# Mutating a minibinder against an AraC/XylS-type protein

The binder covered a largely helical surface of an HTH araC/xylS-type domain-containing protein from an Opitutae bacterium, where aromatic and aliphatic side chains lay among charged ones.

Target: MVGIIGTVRPYGDGELKWERDDEIGRAVSFIRKNFRKELAIADLIKVSRLNHRKLHRGFVELFGVAPMQFITRTRIEAACDDLLTTSKKLSDIAKENGFYDQSSFTQHFRRQMGITPLKYRKQKGFNYLNYFI

Starting binder, 64 residues: MASLRLLIRFAINGLRKRVKNTNPEAYRRVEELAERFKKKGGTEEDRVEIFDKLIDLYEELKAQ

Here is the predicted structure of the unmutated complex.
Amino acid sequence: MVGIIGTVRPYGDGELKWERDDEIGRAVSFIRKNFRKELAIADLIKVSRLNHRKLHRGFVELFGVAPMQFITRTRIEAACDDLLTTSKKLSDIAKENGFYDQSSFTQHFRRQMGITPLKYRKQKGFNYLNYFI
Amino acid sequence: MASLRLLIRFAINGLRKRVKNTNPEAYRRVEELAERFKKKGGTEEDRVEIFDKLIDLYEELKAQ
């Protein structure tokens, strides 16, 4: 089997971005670009050219989480930035980060962060780097 | 576009689990990248390099 190794653009013009053309790399790139939109596992299967089982195994092996958990955590981290750096309503933050509504967002946020989005904003966050690693 | 900081944290944690008790050399490489991320993970250039090396390591492990 011949793998395709990812490409890093040259330094010097500020256009560095991560891009890979391997099975998992295509799925990750797709998530990075599209996590704010509606995403289904079928979309990842299509772009990665993996079946569901191989996609799931790759994400668990590489990231330690299932693909939908990866997407949800990505959305929550982006929402954390919005909570701390804007005064947007919680309902707007939820929809802009790909959650169906504020209720769904709050449930996922609390499950992942241990506190509500409103409390997170009021406390000006906490050190989530220690929380995830 | 989603931050590489999150993706790097996920990959470090996942690779740690995979290699900690089974591949000492790979474990040292993961820990080296984790330390670089803590110390140098502040620019996008650094994050791109670290993440690329983590994926390369995963692909190497898969080929074994």
């Amino acid at each position: 089997m011949v793998g395709i190794i990812g490409t890093v653009r040259p330094y010097g013009d500020g256009e560095l971005k991560w891009e890979r053309d391997d099975e998992i790399g295509r799925a990750v790139s797709f998530i990075r670009k599209n996590f704010r939109k509606e995403l289904a596992i079928a979309d990842l299967i299509k772009v990665s050219r993996l079946n569901h089982r191989k996609l799931h195994r790759g994400f668990v092996e590489l990231f330690g989480v299932a693909p939908m958990q990866f997407i949800t955590r990505t959305r929550i981290e982006a929402a954390c930035d919005d909570l701390l750096t804007t005064s947007k309503k919680l309902s707007d933050i939820a929809k802009e980060n790909g959650f169906y509504d504020q209720s769904s967002f709050t449930q996922h946020f609390r499950r992942q962060m241990g506190i509500t989005p409103l409390k997170y904003r009021k406390q000006k966050g906490f050190n989530y780097l220690n929380y995830f690693i | 576009m989603a931050s590489l900081r999150l993706l790097i944290r996920f990959a470090i944690n996942g690779l740690r689990k995979r290699v900690k008790n089974t591949n000492p050399e790979a474990y040292r490489r993961v820990e080296e990248l984790a330390e670089r991320f803590k110390k140098k993970g502040g620019t996008e250039e650094d994050r791109v390099e670290i993440f690329d090396k983590l994926i390369d390591l995963y692909e190497e492990l898969k080929a074994q």

Binder helices 1 and 3 supplied most of the interface. All structures and changes in binding described here were computed, not measured. Each mutant was built on and compared with the best design so far, called the reference.

## F to M at position 10, K to R at 62

Consider F to M at position 10 with K to R at 62: predicted affinity rose greatly over the start. In helix 1, flexible M10 kept the ring's contacts with target F63, F70 and R73. In helix 3, R62 formed a salt bridge to target E23, which lysine had only grazed. Either could have been responsible, and both were carried forward.

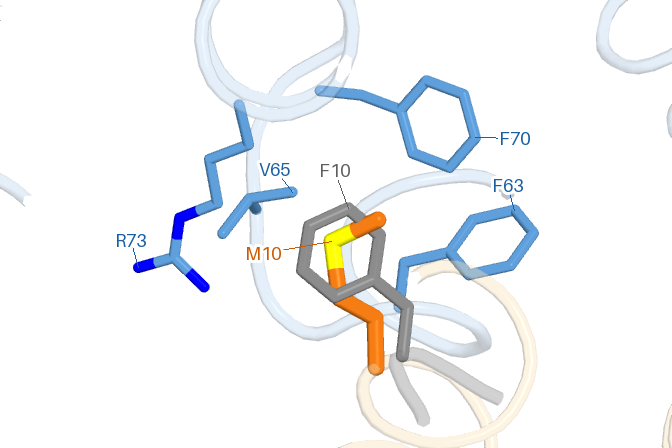
F (gray) to M (orange) at position 10, with target F63, V65, F70 and R73 (blue). Dashes in these pictures mark polar contacts in a single prediction; the text goes by what most predictions agree on, which may be fewer bonds.

## E to S at position 44, R to Y at 62

Were the binder to take on these helix 3 mutations, the predicted result would be a large loss of binding. S44 gave up target L16, Y62 lost the bridge to target E23, and the binder shifted.

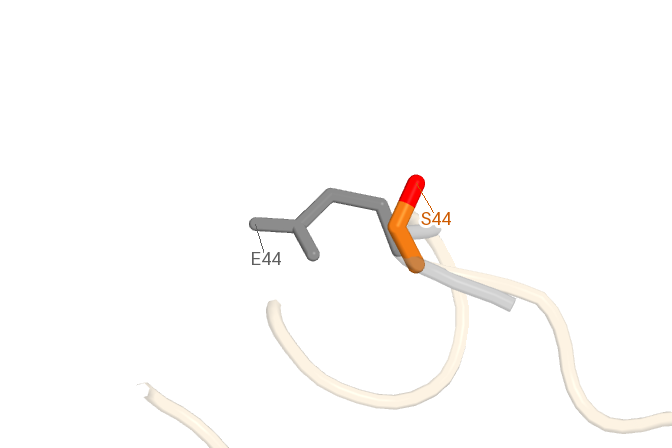
E to S at position 44, old binder overlaid on the new pose, with no target residue nearby.

## L to F at position 15, R to Q at 62

Introducing this pair lowered predicted affinity. F15 in helix 1 lay against target L62, as leucine had. Q62 exchanged the salt bridge for a hydrogen bond to target E61, possibly a poor trade, while binder Y58 lost its own bond there.

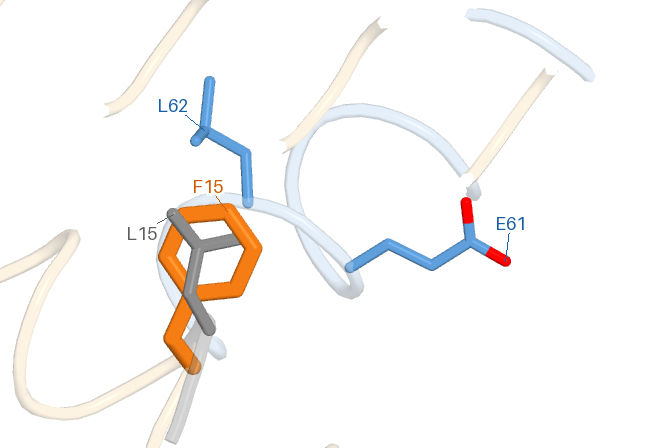
L to F at position 15, with target E61 and L62.

## I to L at position 12, L to D at 54

According to the structural model, these mutations sharply decreased binding. Neither position had much target contact, yet the pose moved. A carboxylate replacing leucine in helix 3 may have disturbed the binder's own packing.

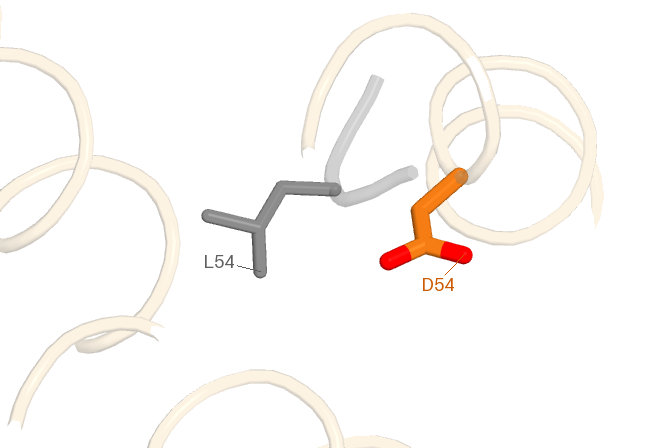
L to D at position 54, old binder overlaid on the new pose, with no target residue nearby.

## M to K at position 1, R to H at 9, E to D at 45

For this mutant, predicted association was strongly disfavored relative to the reference. K1 left target R32 and K33, shorter D45 left target L16, and binder A2 lost its hydrogen bond to the target R32 backbone. New packing of H9 against target F132 apparently did not compensate.

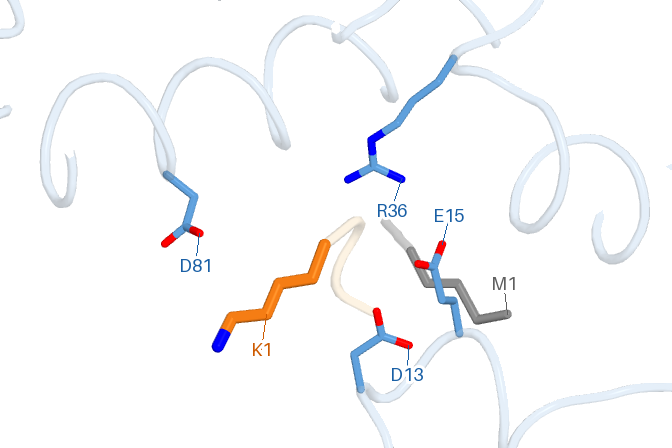
M to K at position 1, old binder overlaid on the new pose, with target D13, E15, R36 and D81.

## A to M at position 2, M to F at 10

Consider A to M at position 2 with M to F at 10: computed affinity fell steeply. M2 additionally reached target I31, F70 and T74, and F10 kept methionine's partners, although binder L6 lost target R73. The contacts did not explain so large a drop.

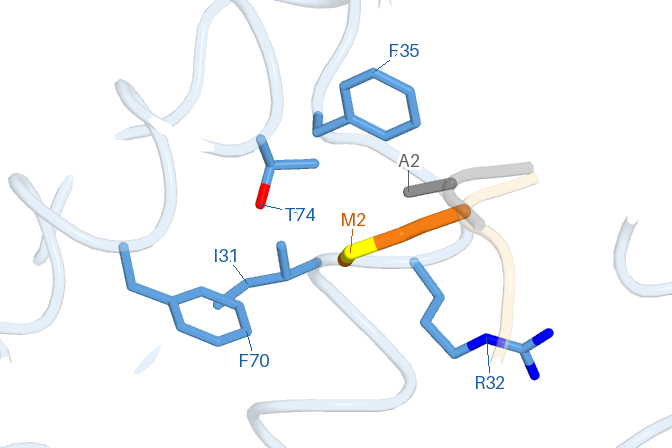
A to M at position 2, with target I31, R32, F35, F70 and T74.

## D to E at position 52, I to V at 55

Were helix 3 to take on these mutations, much weaker binding would be expected. E52 retained the hydrogen bond to target W18 and salt bridge to target R20, but lost a backbone hydrogen bond with the latter. Smaller V55 no longer reached target L62.

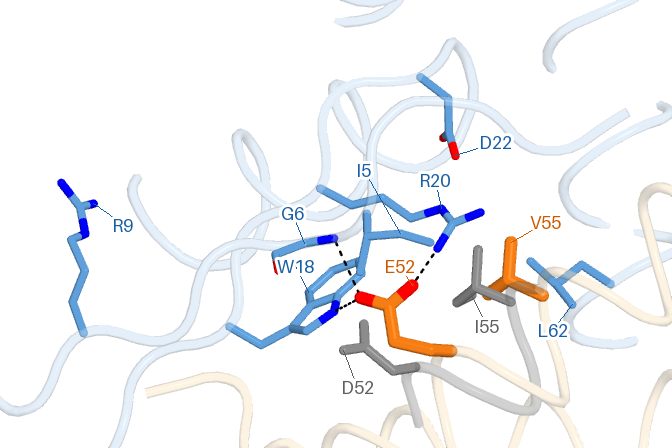
D to E at position 52 and I to V at 55, with target W18, R20 and L62.

## L to W at position 4, V to F at 48, F to L at 51

Introducing these mutations greatly lowered modelled affinity. W4 kept the same partners and F48 added target V8, but L51 lost target V28 and F63. Binder A2 also lost its hydrogen bonds to target R32. Bulk elsewhere seemingly could not replace the ring at 51.

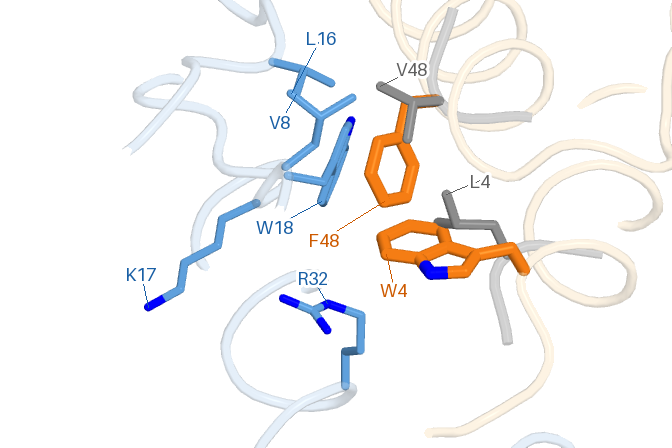
V to F at position 48 and L to W at 4, with target V8, L16, W18 and R32.

## L to D at position 6, M to S at 10

According to the model, this pair decreased binding severely, and the binder could not be placed reliably. L6 had rested against target R73 and E77, and M10 against target F63, F70 and R73. Small polar groups were probably poor cover for those rings and side-chain stems.

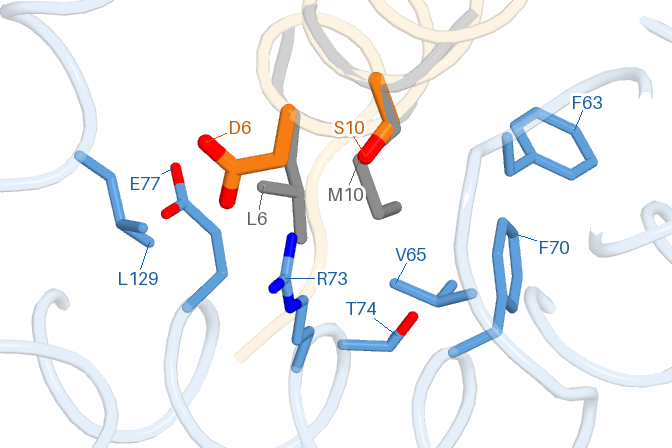
M to S at position 10 and L to D at 6, overlaid on the earlier pose, with target F63, F70, R73 and E77.

## L to V at position 4, L to F at 6

For this mutant, predicted association was on par with the reference, which was retained. F6 added target F70 and T74, whereas V4 lost target W18 and only brushed target R32. A gain and a loss may have cancelled.

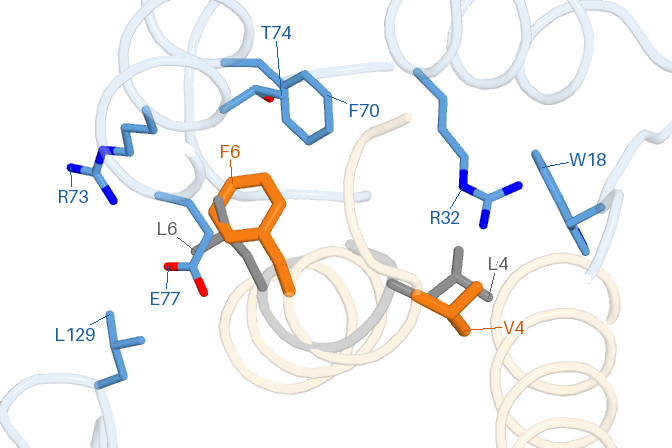
L to F at position 6 and L to V at 4, with target W18, R32, F70 and T74.

## L to F at position 6

Consider L to F at position 6 alone: predicted affinity rose, and this mutant became the reference. The ring kept target R73 and E77 and added T74, plausibly covering that helix more fully. The comparison implied that valine at position 4 had offset this benefit.

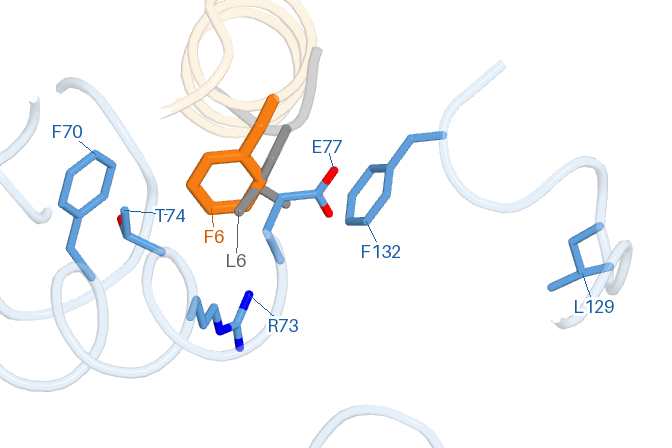
L to F at position 6, with target F70, R73, T74 and E77.

## M to N at position 10, I to M at 55, R to E at 62

Were the binder to adopt these mutations, a large loss of binding would be predicted. No dependable pose emerged. N10 would bring a polar amide to target F63 and F70, and E62 a like charge near target E61, which R62 by now only skimmed. Neither effect was separated from that of M55.

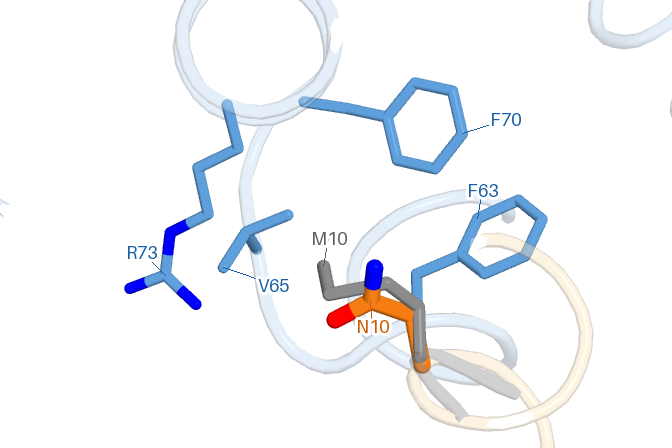
M to N at position 10, overlaid on the earlier pose, with target F63, V65, F70 and R73.

## M to S at position 1, I to V at 55, E to K at 59

Introducing these mutations raised predicted affinity, and all were carried forward. E59 in helix 3 had faced the like charge of target D22, and K59 formed a salt bridge with it. S1 let go of target R32 and K33, while V55 moved from target R20 and L62 to W18. Charge reversal was a plausible cause, but was not isolated.

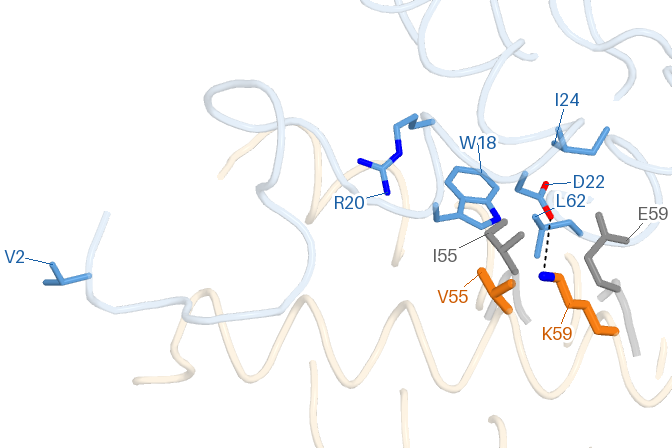
I to V at position 55 and E to K at 59, with target W18, R20, D22 and L62.

## R to K at position 9

According to the model, R to K at position 9 left binding about unchanged. Lysine lost the salt bridge to target E77 and packing against target F132 and I133, suggesting that these contributed little. The reference kept R9.

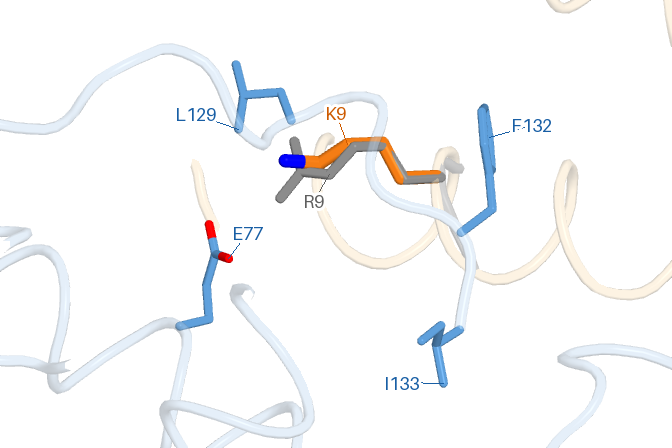
R to K at position 9, with target E77, L129, F132 and I133.

## S to G at position 3, K to Q at 38

For this mutant, computed association roughly matched the reference. G3 remained at the fringe of target R32, and Q38 in helix 2 touched target I133 as lysine had. Neither mutation was kept.

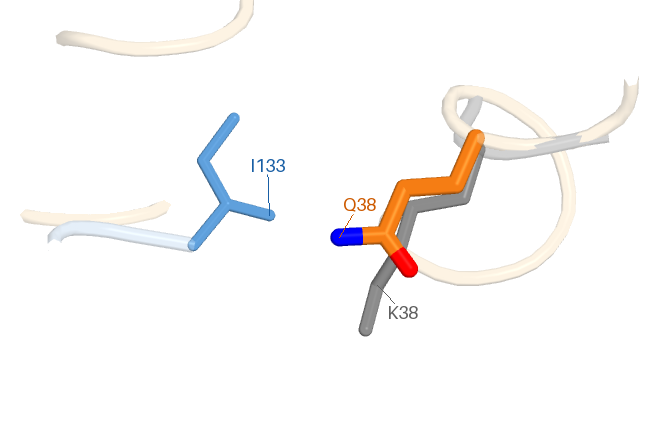
K to Q at position 38, with target I133.

## F to H at position 6

Consider F to H at position 6: predicted affinity fell. Histidine held target R73, T74 and E77 but lost F70, which phenylalanine reached in this reference. The site appeared to prefer the larger, less polar ring.

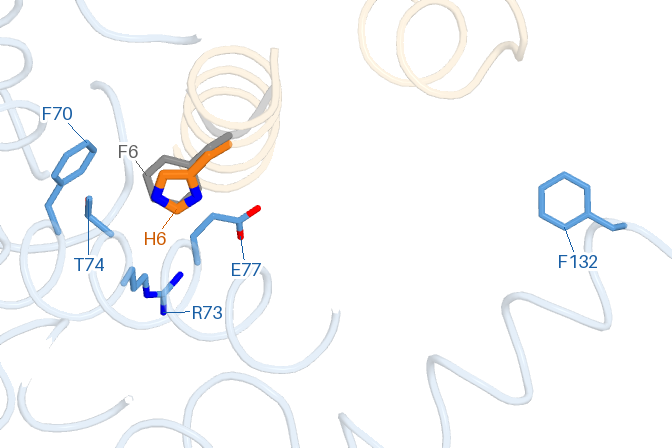
F to H at position 6, with target F70, R73, T74 and E77.

## Y to Q at position 58

Were the binder to take on Y to Q at position 58, the expected result would be far weaker binding. Q58 still met target E61 and L62, even hydrogen bonding to E61, but the binder shifted. The broad ring may have helped seat helix 3.

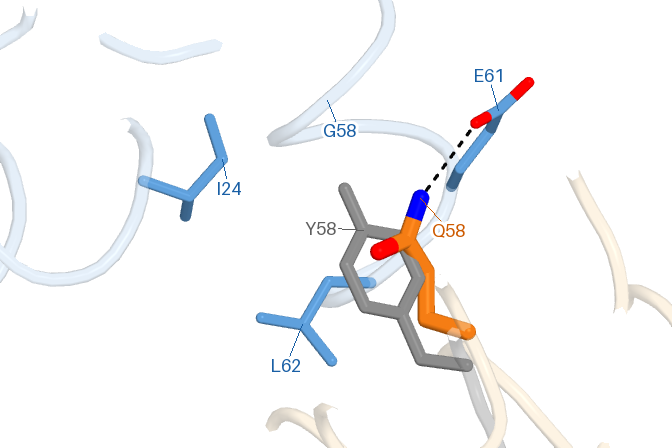
Y to Q at position 58, with target I24, G58, E61 and L62.

## Y to W at position 58

Introducing Y to W at position 58 kept predicted affinity about level. Tryptophan preserved contact with target E61 and L62 and added D22 and I24. Either aromatic seemed sufficient, and tyrosine stayed.

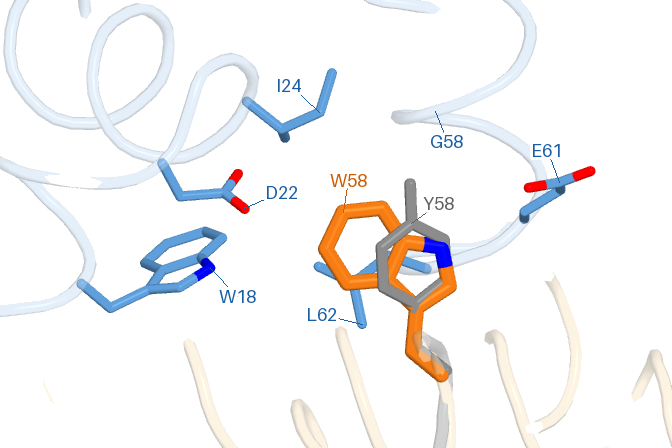
Y to W at position 58, with target D22, I24, E61 and L62.

## G to W at position 14

According to the model, G to W at position 14 greatly decreased binding and left the pose uncertain. G14 in helix 1 had lain just against target E61 through G64, where there was probably no room for an indole.

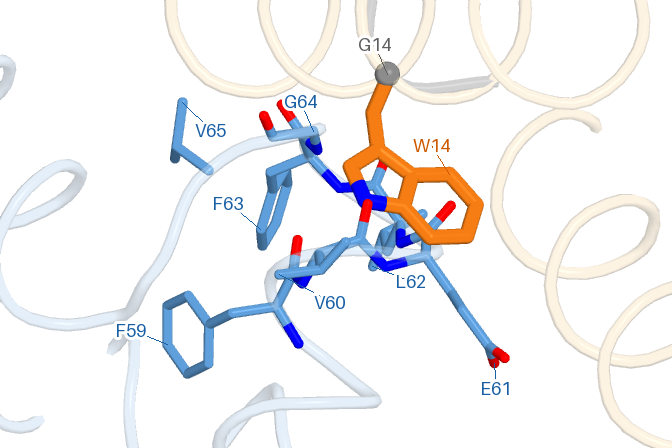
G to W at position 14, overlaid on the earlier pose, with target F59 through V65.

## The best design and what the target wanted

The best design carried S1, F6, M10, V55, K59 and R62. It had a confidently modelled interface and was predicted to bind far better than the start.

Final binder: SASLRFLIRMAINGLRKRVKNTNPEAYRRVEELAERFKKKGGTEEDRVEIFDKLVDLYKELRAQ

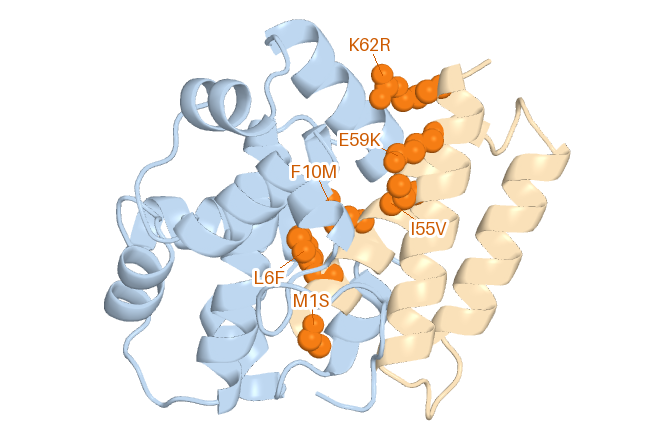
The final complex, target pale blue and binder pale orange, with mutated side chains as orange spheres.

On binder helix 1, the predictions favored hydrophobic cover: leucine at 4, phenylalanine at 6 against target F70, R73, T74 and E77, and methionine at 10 against target F63, V65 and F70. On helix 3, they favored an aromatic at 58 over target E61 and L62, phenylalanine at 51 beside target W18, and a positive charge at 59 opposite target D22. Arginine at 62 was also favored, though its salt bridge did not persist. Support for positions 10, 51, 59 and 62 came only from combined mutations.

Positions 3, 9 and 38 tolerated the substitutions tried. The predictions argued against bulk at 14, histidine at 6 and removing the ring at 58, and, less directly, against small polar residues at 6 and 10 or an acid at 54.